# Nanobody mutations at a strand edge and helical patch of a DUF4406 protein

An exposed β-strand offers backbone groups that need precisely placed hydrogen-bond partners, whereas a nonpolar patch on a helix calls for side chains of complementary shape. This site on the DUF4406 domain-containing protein from Ruminiclostridium presents both problems to one binder, a 122-residue nanobody. All structures and binding effects described here are computed estimates that await experimental confirmation.

Target sequence: MFNKKLVYVCSPVKGDIEENITRAKEYCKTVLIMGYIPIAPHVTFNGILNDKVQQERETALALGLELVKHCDEVWVFGNVISEGMQGEIELAKQIGIPVKTVLHTGGTEEAEQNNN

Starting nanobody: QVQLVESGGGSVQAGGSLRLSCAASGSGFIFNNMGWYRQAPGKQRELVAAILLGGGTNYADFVKGRFTISRDNAKNTVYLQMNSLKPEDTAVYYCKAFATRRDDPSTIYMYWGQGTQVTVSS

Computed backbone of the complex, before any changes:
């Protein structure tokens, strides 16, 4: 039984888009296991809006910011904060939505590779 | 310092049972979600079962009622009772814990154990 909190998954897209979306799906699994509902518009829009087309990237970013307003918390994954992520974090802080950083610690190959 | 200490792994014949334990320790930390993952050679690590501090549980579909996760919150210890074991259950089983600092809940820490081998022979 999930707690009905909505958690905005804040993670990179730009760069290696395929790898970043794969990682974002894993972050969504993390949110699910914690008992919450992940909201990840960059995963949702992948294959629908093309991040390499400027107008479509702007649309995706704007829709993501709108979705931040409806989430209970924003969780930041990854050790690199992109321009799009910074916008999501700043909006959350401005409107009083908690922002939490998720850090991988301890001895796992996945965690060490992903956070170094 | 947070530590996850796993125990209870080993070898068993098909149809047998094992009970895994994972004790989490760390002054000043709250351990919210705890659980078990497994990884067989050549396969991706996959969720087995997870349990929240409040008792809510989540099981992978392949468990099908054979495994039961439980926790002792006073000891910060999670248990996985594995019954009706099959050769396909052979894997390294990893404890995973999500923790926050009591004095600063703005960071969510994820810890993995070192793993314990479970081997099920036919």
């Amino acid at each position: 039984m999930f707690n009905k909190k909505l958690v905005y998954v804040c993670s990179p897209v730009k760069g290696d888009i395929e790898e970043n979306i794969t990682r974002a799906k894993e972050y969504c699994k993390t949110v699910l296991i914690m008992g919450y509902i992940p909201i990840a518009p960059h995963v949702t829009f992948n294959g629908i809006l093309n991040d390499k087309v400027q107008q479509e990237r702007e649309t995706a970013l704007a829709l993501g910011l709108e979705l931040v307003k409806h989430c209970d918390e924003v969780w930041v994954f990854g050790n690199v904060i992109s321009e799009g992520m910074q916008g999501e974090i700043e909006l959350a802080k401005q409107i009083g939505i908690p922002v939490k950083t998720v850090l991988h610690t301890g001895g796992t190959e996945e965690a060490e590779q992903n956070n170094n | 310092q947070v530590q996850l200490v796993e125990s209870g792994g080993g070898s068993v014949q098909a149809g047998g049972s094992l009970r895994l334990s994972c004790a989490a320790s760390g002054s000043g930390f709250i351990f919210n979600n705890m659980g078990w993952y497994r990884q067989a050679p050549g396969k991706q690590r996959e969720l087995v079962a997870a349990i929240l501090l409040g008792g809510g549980t989540n099981y992978a579909d392949f468990v099908k009622g054979r495994f039961t996760i439980s926790r002792d919150n006073a000891k910060n210890t999670v248990y996985l009772q594995m019954n009706s074991l099959k050769p396909e259950d052979t894997a390294v089983y990893y404890c995973k814990a999500f923790a926050t600092r009591r004095d600063d809940p703005s960071t969510i820490y994820m810890y993995w154990g070192q793993g314990t081998q479970v081997t099920v022979s036919s």

Numbering is sequential along each chain and follows no antibody scheme. Initially, the binder's CDR3 loop pairs its backbone with target Thr101, Leu103 and Thr105, while binder Asn33, Tyr37, Leu52 and Phe98 cover the helical patch formed by target Thr30, Ile33 and Met34. Each design mutates the baseline, the best binder so far, and is compared with it.

## p.Pro105Asp

The predicted outcome of p.Pro105Asp for target engagement is an improvement. In CDR3, proline only grazes target Lys100, whereas aspartate forms a salt bridge with it. This charge pairing plausibly explains the gain, and the mutation is retained.

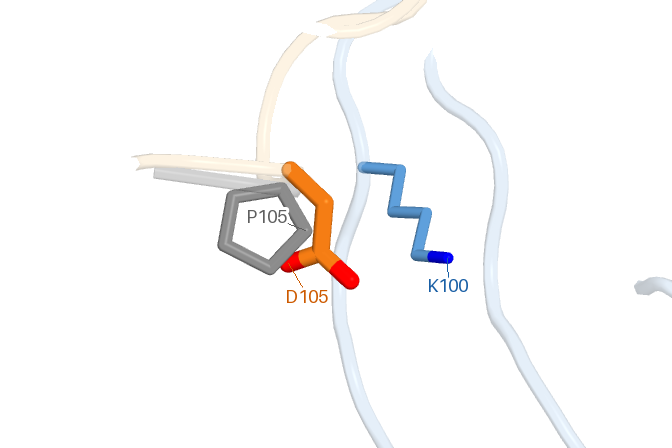
The p.Pro105Asp site, with the old side chain in gray, the new one in orange and target Lys100 in blue. Throughout, dashed lines are the polar contacts of just the one model drawn; the text goes by what most predictions agree on, which may be fewer bonds.

## p.Asn33Gln

Built from the baseline, the p.Asn33Gln variant is modelled as the stronger binder. This CDR1 residue gives up a hydrogen bond to the backbone of target Ile33 and now lies against both Ile33 and Met34. The longer side chain may cover the patch better, although binder Met110 loses contact with target Val102. Gln33 is retained.

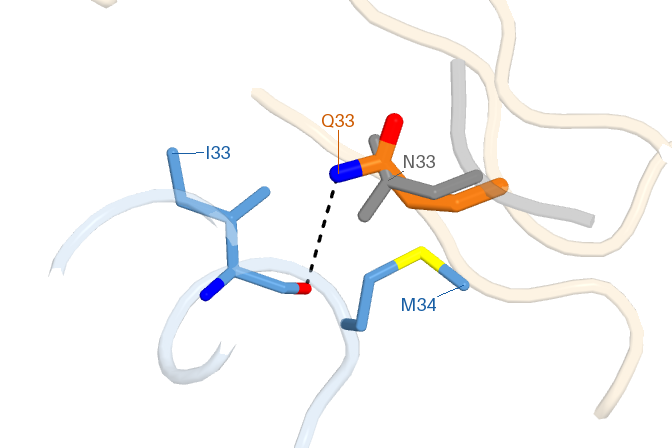
The p.Asn33Gln site beside target Ile33 and Met34.

## p.Gln33Tyr, p.Phe98Thr and p.Ser106Glu

With p.Gln33Tyr, p.Phe98Thr and p.Ser106Glu, the nanobody is predicted to be a far poorer binder. Binder Tyr33 and Glu106 preserve their predecessors' contacts, but Thr98 loses target Thr30 while keeping Met34. Removing an aromatic ring from the patch may outweigh contacts gained elsewhere, although no mutation is isolated. The baseline stands.

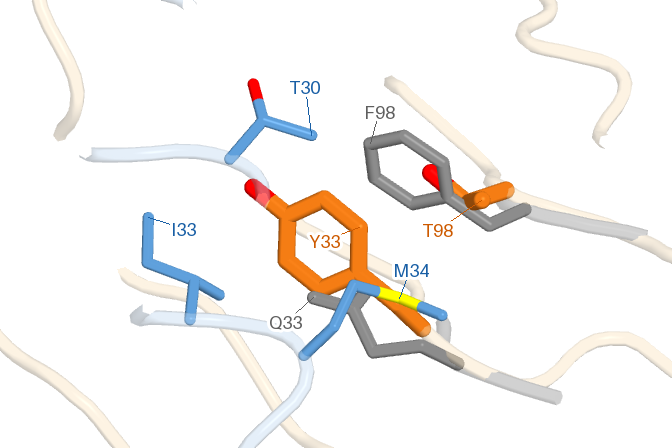
The p.Gln33Tyr and p.Phe98Thr sites with target Thr30, Ile33 and Met34.

## p.Met110Gln

The p.Met110Gln mutation leaves computed affinity about the same. Glutamine maintains the CDR3 backbone pairing, touches target Val102 and hydrogen-bonds to target His104. The cost of desolvating its amide may offset these additions, and the mutation is not adopted.

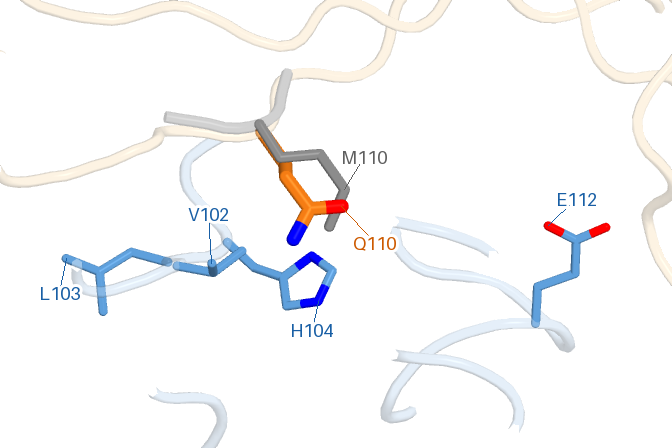
The p.Met110Gln site with target Val102, Leu103 and His104.

## p.Thr107Ile

With p.Thr107Ile, binding is expected to stay roughly level with the baseline. Both β-branched side chains rest against target Leu103, suggesting that the hydroxyl matters little at this CDR3 position. The baseline is unchanged.

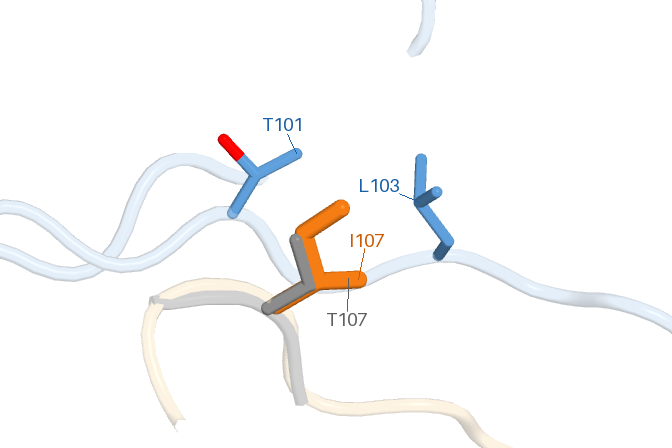
The p.Thr107Ile site with target Thr101 and Leu103.

## p.Asn58Thr, p.Thr107Ile and p.Met110Gln

The predicted outcome of combining p.Asn58Thr, p.Thr107Ile and p.Met110Gln is improved engagement. In CDR2, Asn58 brushes target Ile33, whereas Thr58 has no persistent partner. Binder Ile107 still meets target Leu103, and binder Gln110 keeps backbone bonds to the strand but loses the contact with target His104.

The pose shifts, bringing binder Phe98 onto target Ile33 in place of binder Gln33 and Leu47. The gain may reflect Thr58 or the combination, and the contacts do not settle which. All three mutations are retained.

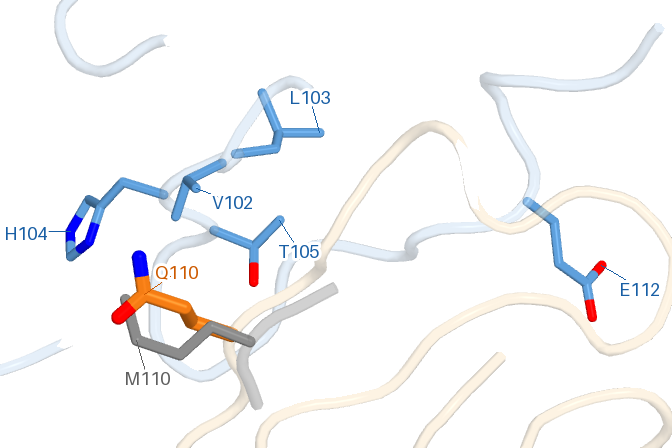
The p.Met110Gln site with target Val102, Leu103, His104 and Thr105.

## p.Leu52Tyr, p.Ile107Arg and p.Tyr111Asp

The variant carrying p.Leu52Tyr, p.Ile107Arg and p.Tyr111Asp is modelled as a much weaker binder. In a shifted pose, CDR2 Tyr52 scarcely reaches target Met34, which leucine covers. In CDR3, Arg107 still meets target Leu103, and Asp111 gains a hydrogen bond to target Thr105. Poorer helix coverage or the added charges could be responsible. None is kept.

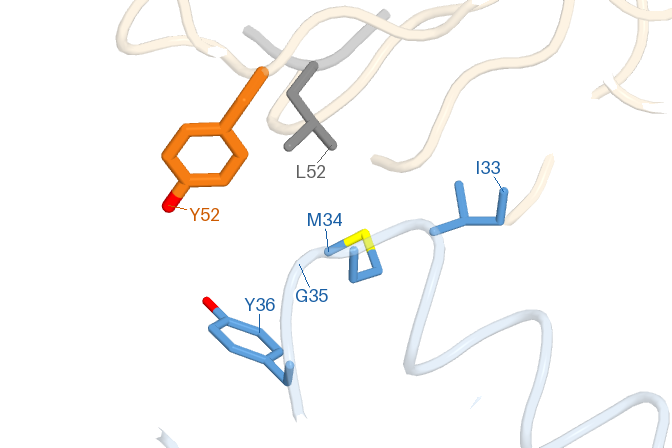
The p.Leu52Tyr site with target Ile33, Met34, Gly35 and Tyr36.

## p.Asn32Leu

With p.Asn32Leu, the nanobody is predicted to be a better binder than the baseline. A marginal contact between CDR1 and target Met34 becomes close nonpolar packing, which probably suits the methionine better than an amide does. The pose also adjusts, and binder Gln110 settles against target Leu103 and His104. Leu32 is retained.

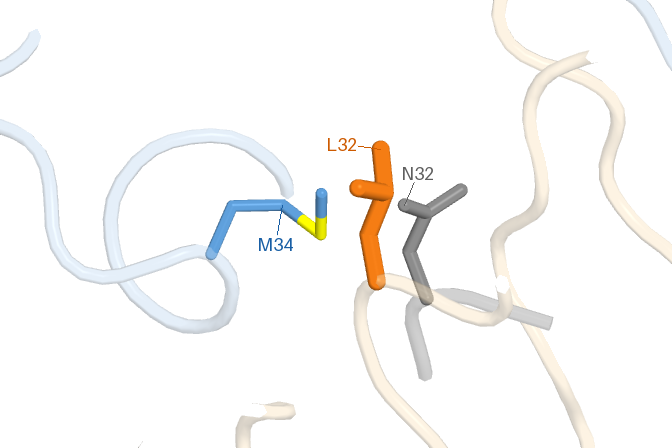
The p.Asn32Leu site beside target Met34.

## p.Ile108Gln

The p.Ile108Gln mutation severely compromises computed affinity. In CDR3, isoleucine nestles among target Trp75, Lys100 and Val102 while its backbone pairs with Thr101 and Leu103. Glutamine, in a different pose, only skims target Lys100 and Thr101. A hydrophobic anchor here appears to support the strand pairing, and Ile108 stays.

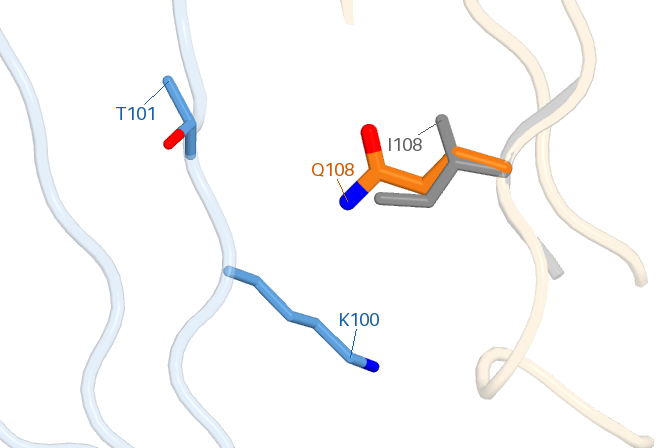
The p.Ile108Gln site with target Lys100 and Thr101, the old binder superposed on the new pose.

## p.Ile107Phe

With p.Ile107Phe, binding is expected to decrease sharply. Isoleucine lies against target Leu103, but the variant cannot be placed reliably, so its contacts are unknown. The ring may be too bulky, or the strand may prefer β-branched residues such as threonine and isoleucine. Ile107 stays.

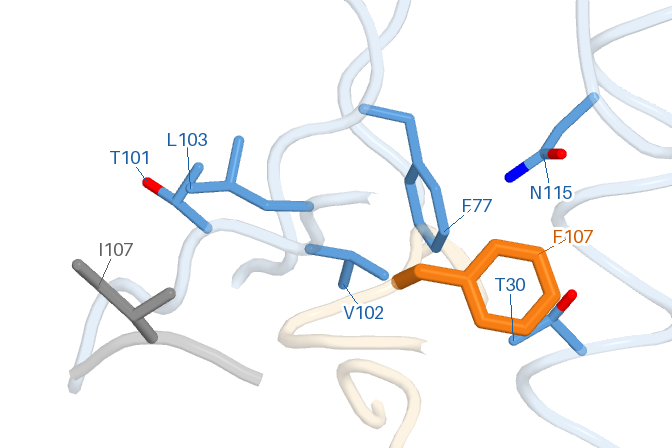
The p.Ile107Phe variant superposed on the earlier pose, with target residues including Phe77, Thr101 and Leu103.

## p.Ser106Ile

The predicted outcome of p.Ser106Ile for engagement is a large loss. The CDR3 backbone bond to target Thr101 persists, and binder Trp112 gains contact with target His104, so the contacts do not explain the result. Ser106 stays.

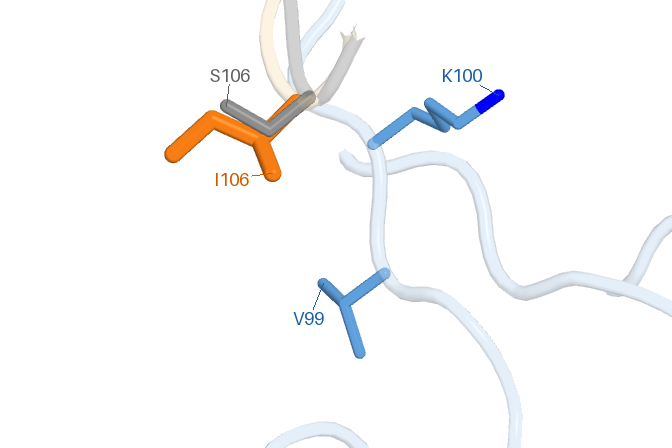
The p.Ser106Ile site with target Val99 and Lys100.

## p.Gln110Met

Built from the baseline, the p.Gln110Met revertant is modelled as the weaker binder. Methionine keeps the strand pairing and the contact with target His104, but loses packing against target Val102 and Leu103 and a further hydrogen bond to Thr105. Because the two residues were previously level, glutamine's advantage appears to depend on the surrounding mutations. Gln110 stays.

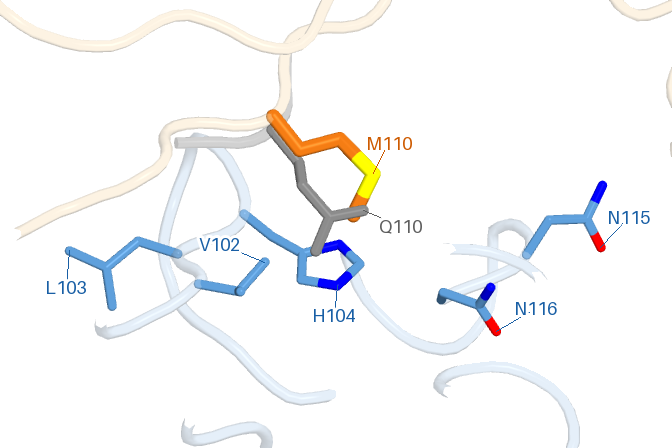
The p.Gln110Met site with target Val102, Leu103 and His104.

## p.Ser106Leu

With p.Ser106Leu, the nanobody is predicted to be a poorer binder. The backbone bond to target Thr101 again survives, but binder Gln110 no longer rests against target Leu103. As with isoleucine, the larger side chain finds no new partner, suggesting that a small polar residue suits this position. The baseline stands.

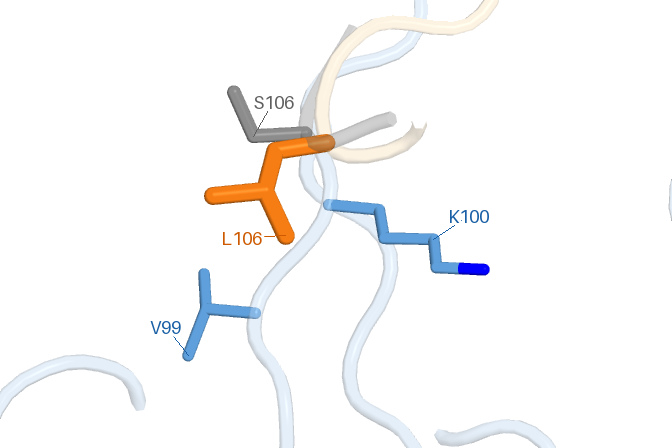
The p.Ser106Leu site with target Val99 and Lys100.

## p.Leu52Ile

The p.Leu52Ile mutation compromises computed affinity. Both isomers touch target Met34, but binder Gln110 loses its packing against target Leu103. Branching nearer the backbone may alter how the nanobody sits on the helix. Leu52 stays.

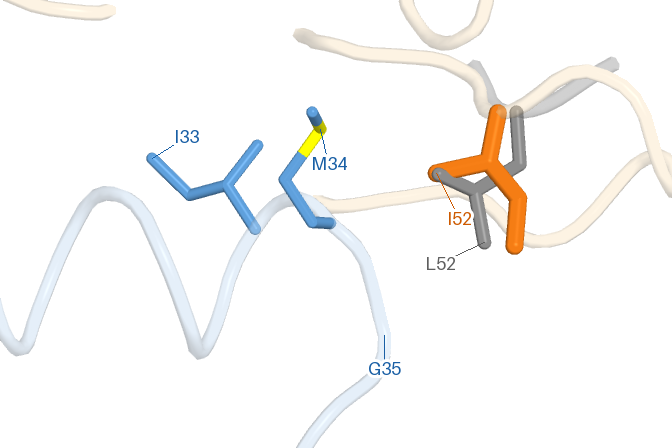
The p.Leu52Ile site with target Ile33, Met34 and Gly35.

## p.Leu52Ile, p.Tyr109Lys and p.Tyr111Gly

With p.Leu52Ile, p.Tyr109Lys and p.Tyr111Gly, binding is expected to decrease greatly. In the baseline, both CDR3 tyrosines contact target Thr105, and Tyr111 also hydrogen-bonds to it. The variant has no dependable pose. Since p.Leu52Ile alone costs less, replacing one or both tyrosines probably contributes. None is kept.

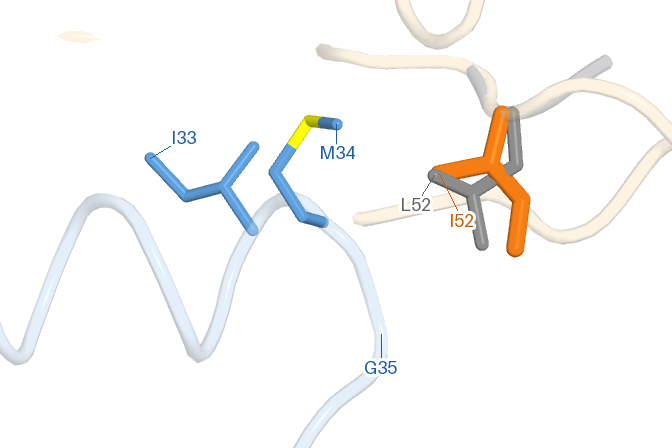
The p.Leu52Ile site with target Ile33, Met34 and Gly35, the variant superposed on the earlier pose.

## p.Leu32Ile

The predicted outcome of p.Leu32Ile for engagement is essentially no change. Either aliphatic side chain covers target Met34, and a new contact between binder Tyr111 and target Gly106 brings no evident benefit. Leu32 stays.

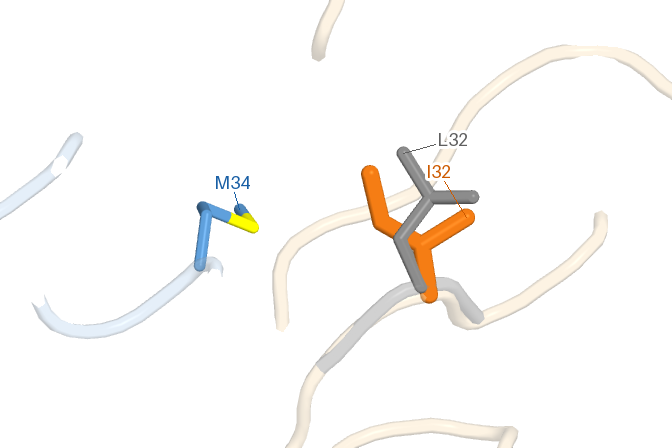
The p.Leu32Ile site beside target Met34.

## Final design and target preferences

The best design carries p.Asn32Leu, p.Asn33Gln, p.Asn58Thr, p.Pro105Asp, p.Thr107Ile and p.Met110Gln. It is predicted to bind far better than the starting nanobody, with moderate confidence in the modelled interface.

Final sequence: QVQLVESGGGSVQAGGSLRLSCAASGSGFIFLQMGWYRQAPGKQRELVAAILLGGGTTYADFVKGRFTISRDNAKNTVYLQMNSLKPEDTAVYYCKAFATRRDDDSIIYQYWGQGTQVTVSS

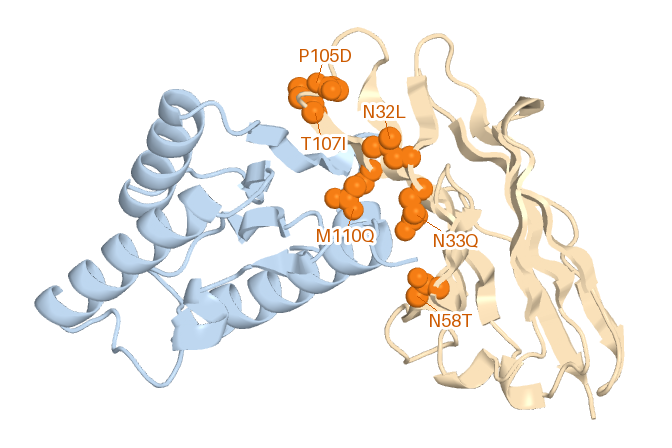
The final complex, with the target in pale blue, the binder in pale orange and side chains that differ from the start as orange spheres.

Along the target strand, the predictions favor CDR3 backbone pairing anchored by hydrophobic Ile108. Around it, they favor small Ser106, a β-branched residue at 107, glutamine at 110 in this background and, less certainly, tyrosines at 109 and 111. Binder Asp105 is also favored, although its salt bridge to target Lys100 is not among the final contacts.

Over the helical patch, the predictions favor leucine or isoleucine at binder position 32, glutamine at 33, leucine at 52 and probably the ring of Phe98. They disfavor polar glutamine at 108, phenylalanine at 107, large aliphatic residues at 106 and even the conservative change to isoleucine at 52.